# Mutating a nanobody against a VapC45 PIN-like protein

The target was a VapC45 PIN-like domain-containing protein from Dyadobacter.

Target sequence: MNRIYIDENISPHLASGLHILERPNGDAFEVLSIESVFGRGALDEDWLPKIGKEKGVVITQDLNIHRTRRQRELFEEHHVGVFFLSPPSKTGYQYWEMVEQIIKRWREIKKLSKGNRPFAYRCTSRSTDFERL

Starting nanobody, numbered sequentially along the chain: QVQLQESGGGLVQAGGSLRLSCAASGTTFSDNPTGWYRQAPGKERELVASIIYLDRTNYADSVKGRFTISRDNAKNTVYLQMNSLKPEDTAVYYCAVLAPESPGSGKYAYYWGQGTQVTVSS

Modelled complex:
């Protein structure tokens, strides 16, 4: 089972929607929300070891350079794969813009999610493909 | 406006059971991530159990096999069945739902109940 977690800076409803879309697909992907599994306000250092043990993947927004740098270091330490979505502004993607970004990239996300951990990828709204970091 | 009201707390002996209820108005549990949290004295609030779309559930490790979250969509109510209670389960229990701040806004907020005290004696 390939588990992809939606980070707290992206709506948990998107995780539910992607999971439902994946149910009939038969390729063994499960989509979860960090907030729904670990609770709102759970610290990265508390949940990352658990996700790392299952070779999980996280999708998150790149809203703050210091948080993003710290997350990348933690993800590498705990053998977690991560996809950073870098919005064009510090306020982040609006709800439906985030839906569009993830849906159009979903095939690439699933392909890259099968790679060896750790990994880190990034894209902007203008990117054709994810860039490995 | 979104309002949540917990009930069913109380004092119970270790090994006993309680069932918590949380009724909502101004939103629905069936479409929104919903959960039970607890806060013991001097500790941070922690997730106990959650239920999301299609009745997918998650549990904290400390309560797996003892607690069950469920919901009744017709009553717009979520439940926490707590069995085999231990003194360390003593806490104020809160229900919470993640719901839109306004229709179509694309912005979401957690709404919390007032809490219900659960006390488990040795």
């Amino acid at each position: 089972m390939n588990r992809i977690y939606i980070d707290e800076n992206i709506s948990p409803h998107l995780a539910s929607g992607l999971h439902i879309l994946e149910r009939p697909n038969g390729d063994a992907f499960e989509v979860l929300s960090i907030e729904s599994v670990f609770g709102r306000g759970a610290l990265d250092e508390d949940w990352l070891p658990k996700i790392g043990k299952e070779k999980g993947v996280v999708i998150t927004q790149d809203l703050n350079i210091h948080r993003t740098r710290r997350q990348r270091e933690l993800f590498e330490e705990h053998h977690v794969g991560v996809f950073f979505l870098s919005p064009p502004s510090k306020t982040g993607y609006q709800y439906w813009e985030m839906v569009e970004q993830i849906i159009k990239r979903w095939r690439e996300i699933k392909k890259l999610s099968k790679g060896n951990r750790p990994f880190a990828y990034r894209c902007t709204s203008r990117s054709t493909d994810f860039e490995r970091l | 406006q979104v309002q949540l009201q917990e009930s069913g707390g109380g004092l119970v002996q270790a090994g006993g059971s309680l069932r918590l209820s949380c009724a909502a108005s101004g939103t629905t549990f069936s479409d929104n991530p919903t959960g039970w949290y607890r806060q013991a004295p001097g500790k941070e609030r922690e997730l106990v159990a959650s239920i999301i779309y299609l009745d997918r559930t998650n549990y904290a490790d400390s309560v797996k096999g003892r607690f069950t979250i469920s919901r009744d969509n017709a009553k717009n109510t979520v439940y926490l069945q707590m069995n085999s209670l231990k003194p360390e389960d003593t806490a104020v229990y809160y229900c919470a739902v993640l719901a839109p701040e306004s229709p179509g806004s694309g912005k979401y907020a957690y709404y919390w109940g007032q809490g219900t005290q659960v006390t488990v004696s040795s």

All structures and binding effects described here were predicted by computation, and none was measured in a laboratory.

## The CDR2 and CDR3 contacts

The first step was R56Y in CDR2. Binder R56 lay against target H19, formed a salt bridge with E30 and hydrogen-bonded to the backbone of V31. Predicted affinity decreased. The variant could not be placed reliably, but tyrosine lacks the positive charge to pair with target E30, a likely cause. The starting design remained the parent sequence.

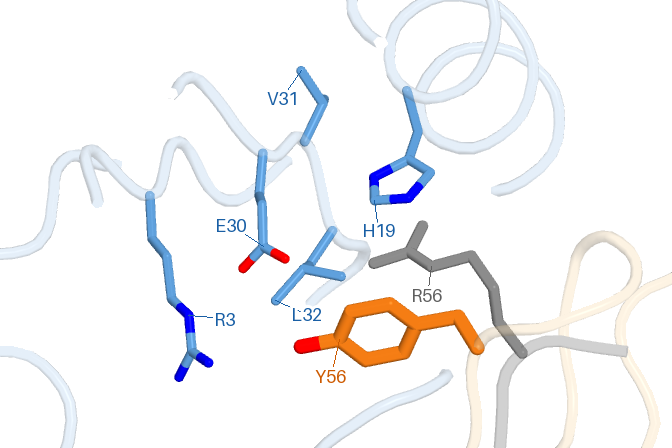
R56Y near target H19, E30 and V31, with the old side chain in gray, the new one in orange and target residues in blue. These views use one predicted model apiece and draw its polar contacts as dashes; only those that persist from model to model count as bonds in the text.

Next came Y110Q in CDR3, where the tyrosine hydrogen-bonded to target E35 and packed against E35 and R40. The modelled interaction became much weaker, and the pose was uncertain. Glutamine can form hydrogen bonds, but probably could not replace the ring's broad surface.

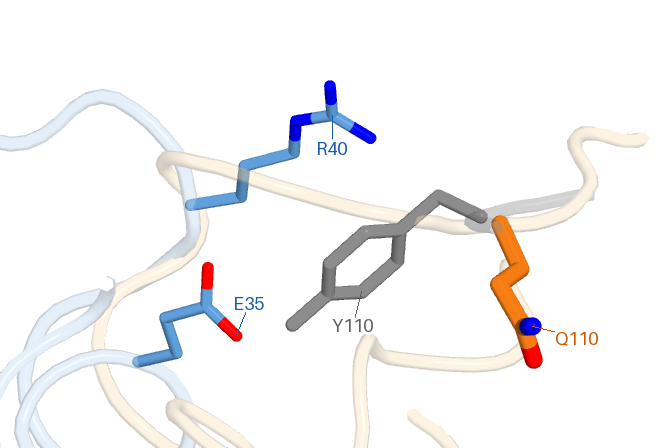
Y110Q overlaid on the earlier design's pose, beside target E35 and R40.

L54P changed a CDR2 leucine that rested on target I20 and R23. Predicted affinity was essentially unchanged, so the parent sequence was kept. Proline still touched I20 but no longer reached R23. Elsewhere, binder I52 met target S36 and binder D61 formed a salt bridge with target K50, perhaps offsetting the loss.

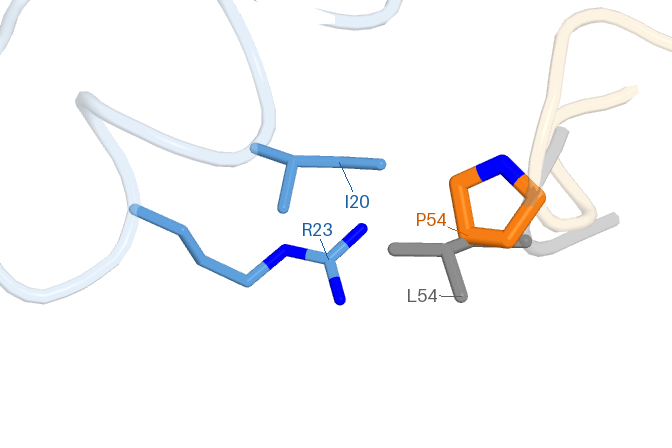
L54P beside target I20 and R23.

S50Y replaced a CDR2 serine that hydrogen-bonded to the backbone of target S36. Predicted affinity decreased sharply, and no dependable pose emerged. A side chain as short as serine reaches the target's backbone only at close range, so there was probably little room for a ring.

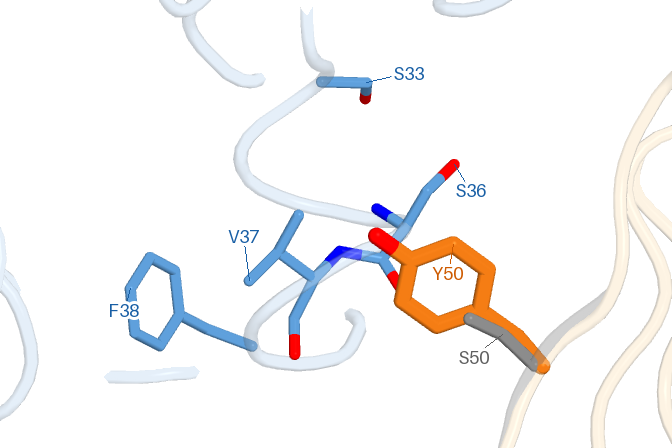
S50Y overlaid on the earlier design's pose, near target S36, V37 and F38.

## The surface around target H13, E35 and S36

In CDR1, P33H altered a proline that packed against target H13. The modelled interaction got weaker, leaving the binder's position in doubt. Proline is compact and restrains the backbone, and either property may have mattered.

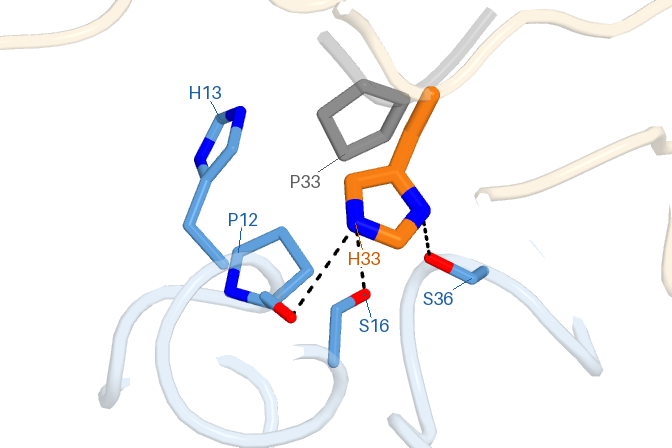
P33H near target P12, H13 and S36.

The following step, I52T/R56L, changed two CDR2 residues. Binder I52 only grazed target S16 and S36, while R56 held its contacts with target H19, E30 and V31. A large decrease in predicted affinity followed, with no trustworthy pose. Leucine can supply neither of arginine's polar bonds, although the threonine may also have contributed.

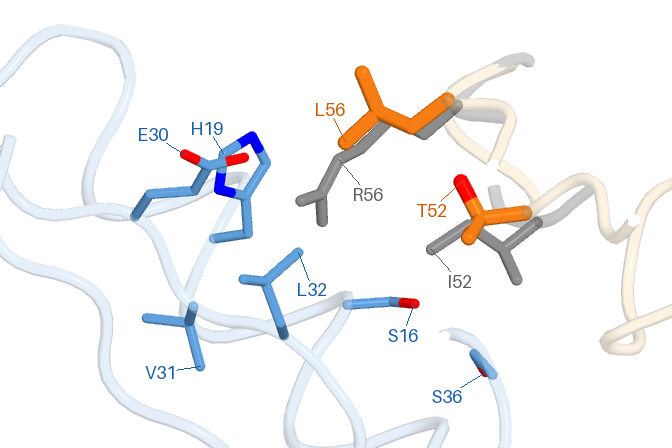
I52T/R56L overlaid on the earlier design's pose, near target S16, H19, E30 and S36.

P33Y returned to the proline beside target H13. This made the modelled interaction much weaker, and the complex was again uncertain. Tyrosine is larger than histidine and cost more, which suggested a tight space.

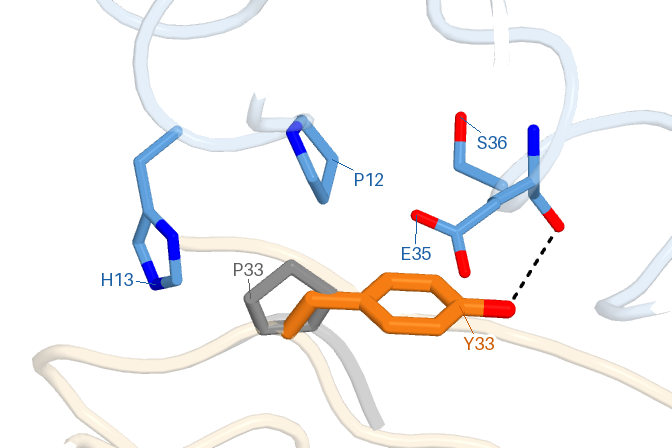
P33Y near target P12, H13, E35 and S36.

I52S/G106V combined two peripheral sites: binder I52 brushed target S16 and S36, and G106 in CDR3 scarcely met target Y95. Predicted affinity decreased greatly, and the binder could not be positioned with confidence. Such faint contacts did not explain the result. Either mutation might have disturbed the shape of its own loop.

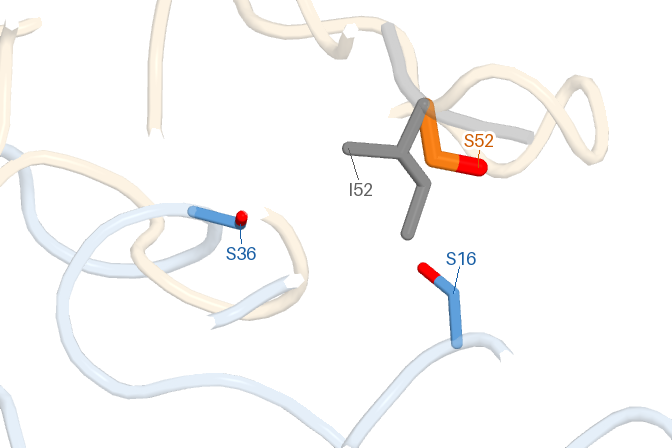
The I52S mutation of this pair, overlaid on the earlier design's pose near target S16 and S36.

Y110A tested alanine in place of the tyrosine that engaged target E35 and R40. The modelled interaction got far weaker, with no reliable pose. A methyl group presumably left both the hydrogen bond and most of the packing unreplaced.

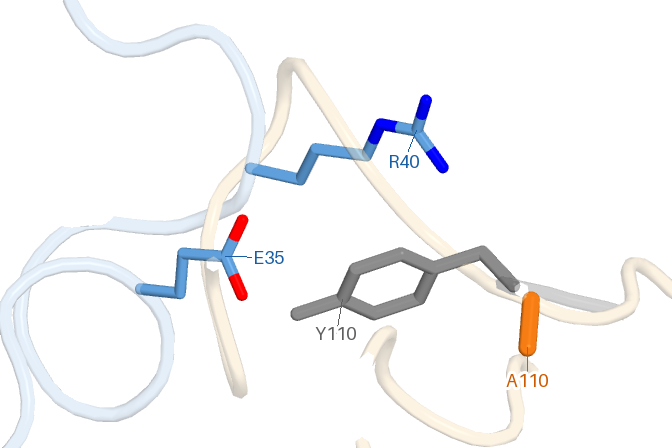
Y110A overlaid on the earlier design's pose, beside target E35 and R40.

R56N put a neutral amide where arginine had contacted target H19, E30 and V31. Predicted affinity decreased, and the arrangement of the complex was unclear. Polarity alone seemed insufficient, since asparagine has neither arginine's reach nor its charge.

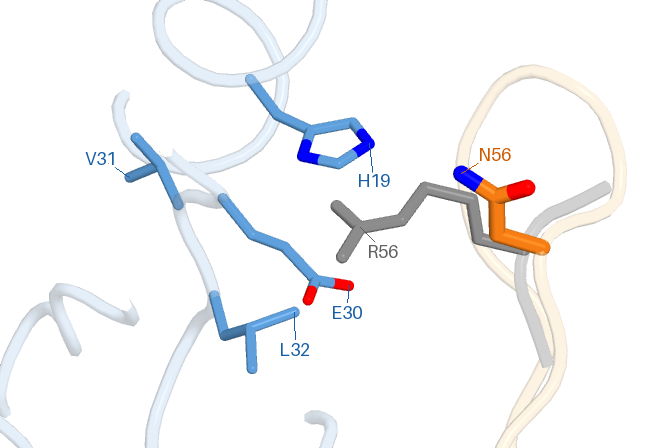
R56N near target H19, E30 and V31.

Y110W exchanged the tyrosine at target E35 and R40 for another aromatic residue. The modelled interaction weakened, though less than with glutamine or alanine. The pose was uncertain, but the series suggested that a ring preserved some packing, while tyrosine's shape and hydroxyl suited the site best.

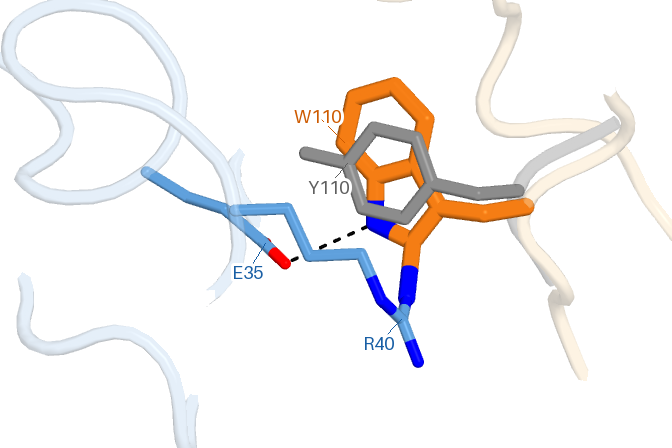
Y110W beside target E35 and R40.

L98F changed a CDR3 leucine that lay against target P12 and H13. The result was a steep decrease in predicted affinity and no convincing pose. Both side chains are hydrophobic, so the bulk and rigidity of the ring were the likelier problem.

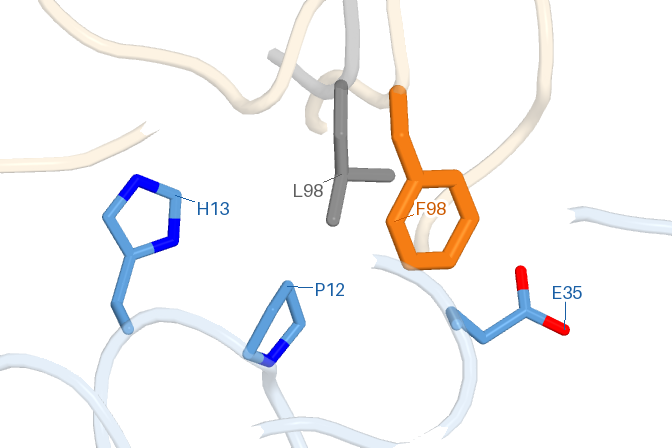
L98F near target P12, H13 and E35.

## Positions facing target L32, V37 and I20

N58F altered a CDR2 asparagine whose only packing partner was target V37. Predicted affinity increased, and this variant became the parent sequence. The phenylalanine spread across target L32, S36 and V37. Leucine and valine offer nonpolar surface, which an aromatic ring probably covered better than a small amide.

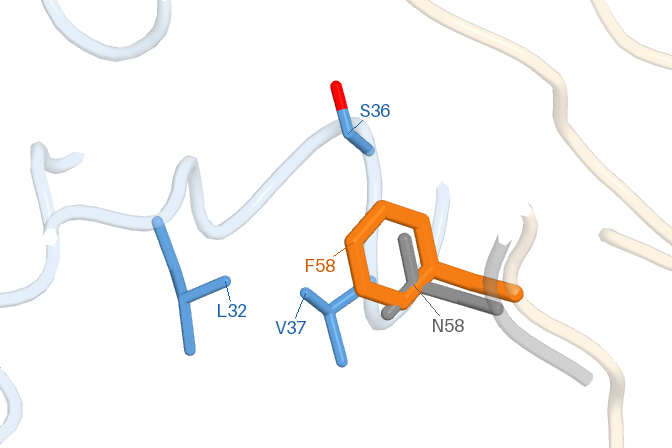
N58F beside target L32, S36 and V37.

Y53Q/F58W was then made in that background. Binder Y53, also in CDR2, packed against target I20, and F58 covered target L32, S36 and V37. The modelled interaction became much weaker, and the pair was dropped. Q53 touched target S16 and I20, W58 kept L32 and V37 but lost S36, and binder R56 gained a hydrogen bond to target H19. These modest shifts did not account for so large an effect, and this step alone could not separate the mutations.

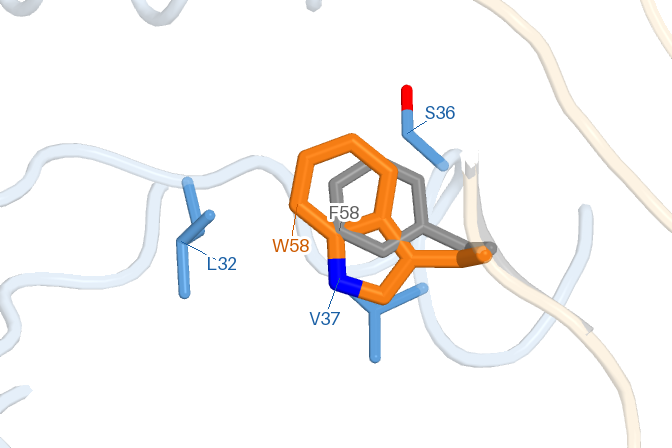
The F58W mutation of this pair, beside target L32, S36 and V37.

## The patch around target H13, S16 and Y95

L98N/Y108F changed two CDR3 residues. Binder L98 packed against target P12 and H13, and Y108 against target H13 and Y95. The modelled interaction got stronger, and both mutations entered the parent sequence. N98 hydrogen-bonded to target H13 through both backbone and side chain, while F108 kept the tyrosine's packing partners. In CDR1, binder N32 traded its hydrogen bond to target H13 for packing, and P33 gained contact with target P12. A small polar residue may have suited the histidine, and the hydroxyl at binder position 108 appeared dispensable, but neither mutation was tested alone.

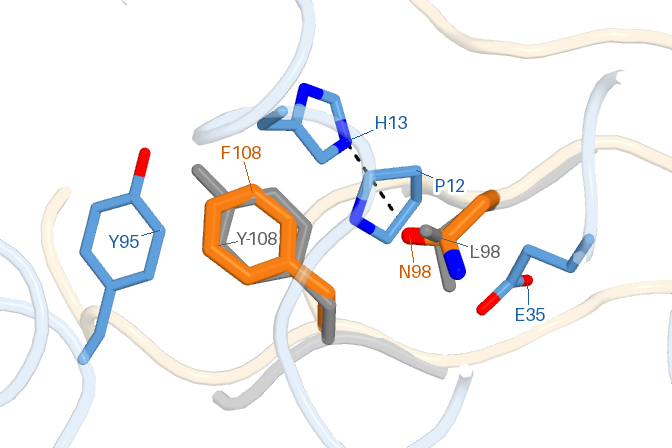
L98N/Y108F near target P12, H13, E35 and Y95.

G106Y placed a ring where the binder's glycine had only skimmed target Y95. Predicted affinity stayed about level, and the mutation was not carried forward. The tyrosine packed against target Y95 and W96 and hydrogen-bonded to W96. These added contacts brought no clear benefit, possibly because replacing glycine also constrained the loop.

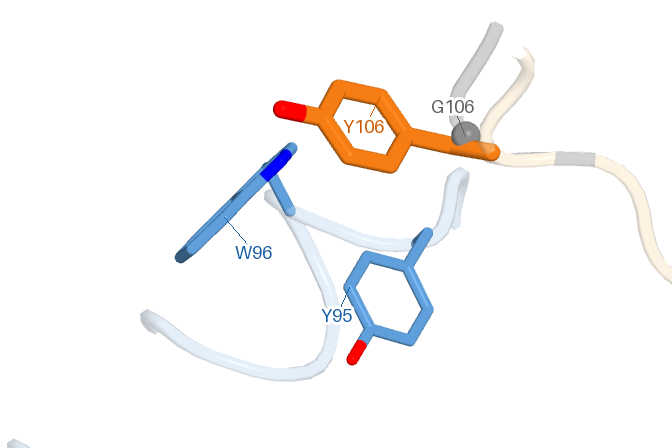
G106Y beside target Y95 and W96.

Y53Q was next made by itself, replacing the tyrosine that rested on target I20. Predicted affinity increased, and the mutation was kept. Glutamine left I20 to pack against target S16 and hydrogen-bond to it, a plausible match between amide and hydroxyl. Binder N32 regained its hydrogen bond to target H13, while N98 lost its side-chain bond to H13 and packed against P12 and H13. In hindsight, F58W was the likelier liability in Y53Q/F58W, although the CDR3 background had changed in between.

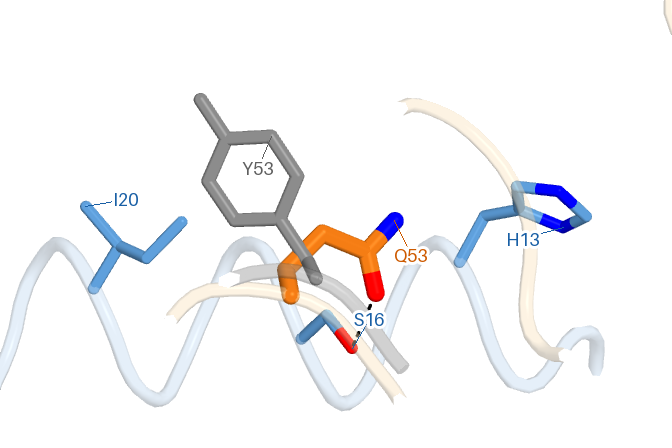
Y53Q near target H13, S16 and I20.

## The interface as a whole

The best design carried Y53Q/N58F/L98N/Y108F. Its predicted affinity was far higher than that of the starting nanobody, and its interface was modelled with confidence.

Final sequence: QVQLQESGGGLVQAGGSLRLSCAASGTTFSDNPTGWYRQAPGKERELVASIIQLDRTFYADSVKGRFTISRDNAKNTVYLQMNSLKPEDTAVYYCAVNAPESPGSGKFAYYWGQGTQVTVSS

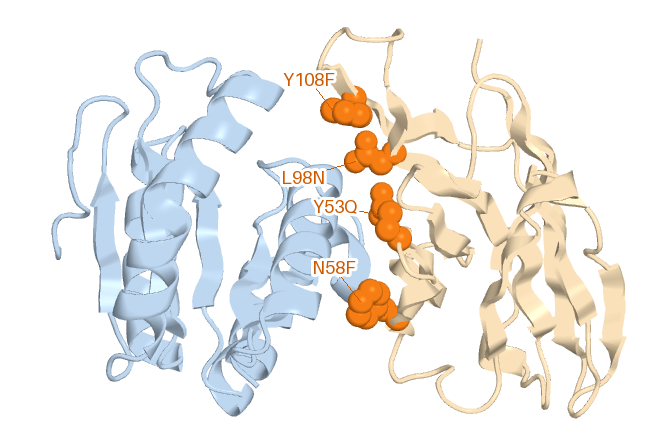
The final complex, with the target in pale blue, the binder in pale orange and the side chains that differ from the start as orange spheres.

The predictions favored keeping three binder residues that made polar bonds: a long, positively charged R56 at target E30 and V31, a small S50 at the backbone of target S36, and Y110, with its ring and hydroxyl, at target E35 and R40. Binder framework residues Y37 and L47, which were never varied, covered the target's F38 to R40 stretch, and binder D61 paired with target K50 in the final model.

Around target P12 and H13, the models preferred a compact P33 in the binder, alongside N98 and the aromatic F108, two residues supported only as a pair. N98 also hydrogen-bonded to target E35 in the final complex. The target's nonpolar L32 and V37 suited phenylalanine at binder position 58, and target S16 suited glutamine at position 53. Binder positions 54 and 106 each tolerated a single mutation without a clear gain.

The predictions argued against rings in place of binder P33, S50 or L98, against removing the charge of R56 or replacing Y110, and probably against enlarging F58 to tryptophan. Small polar residues at binder position 52 were also suspect, though they were tested only in pairs.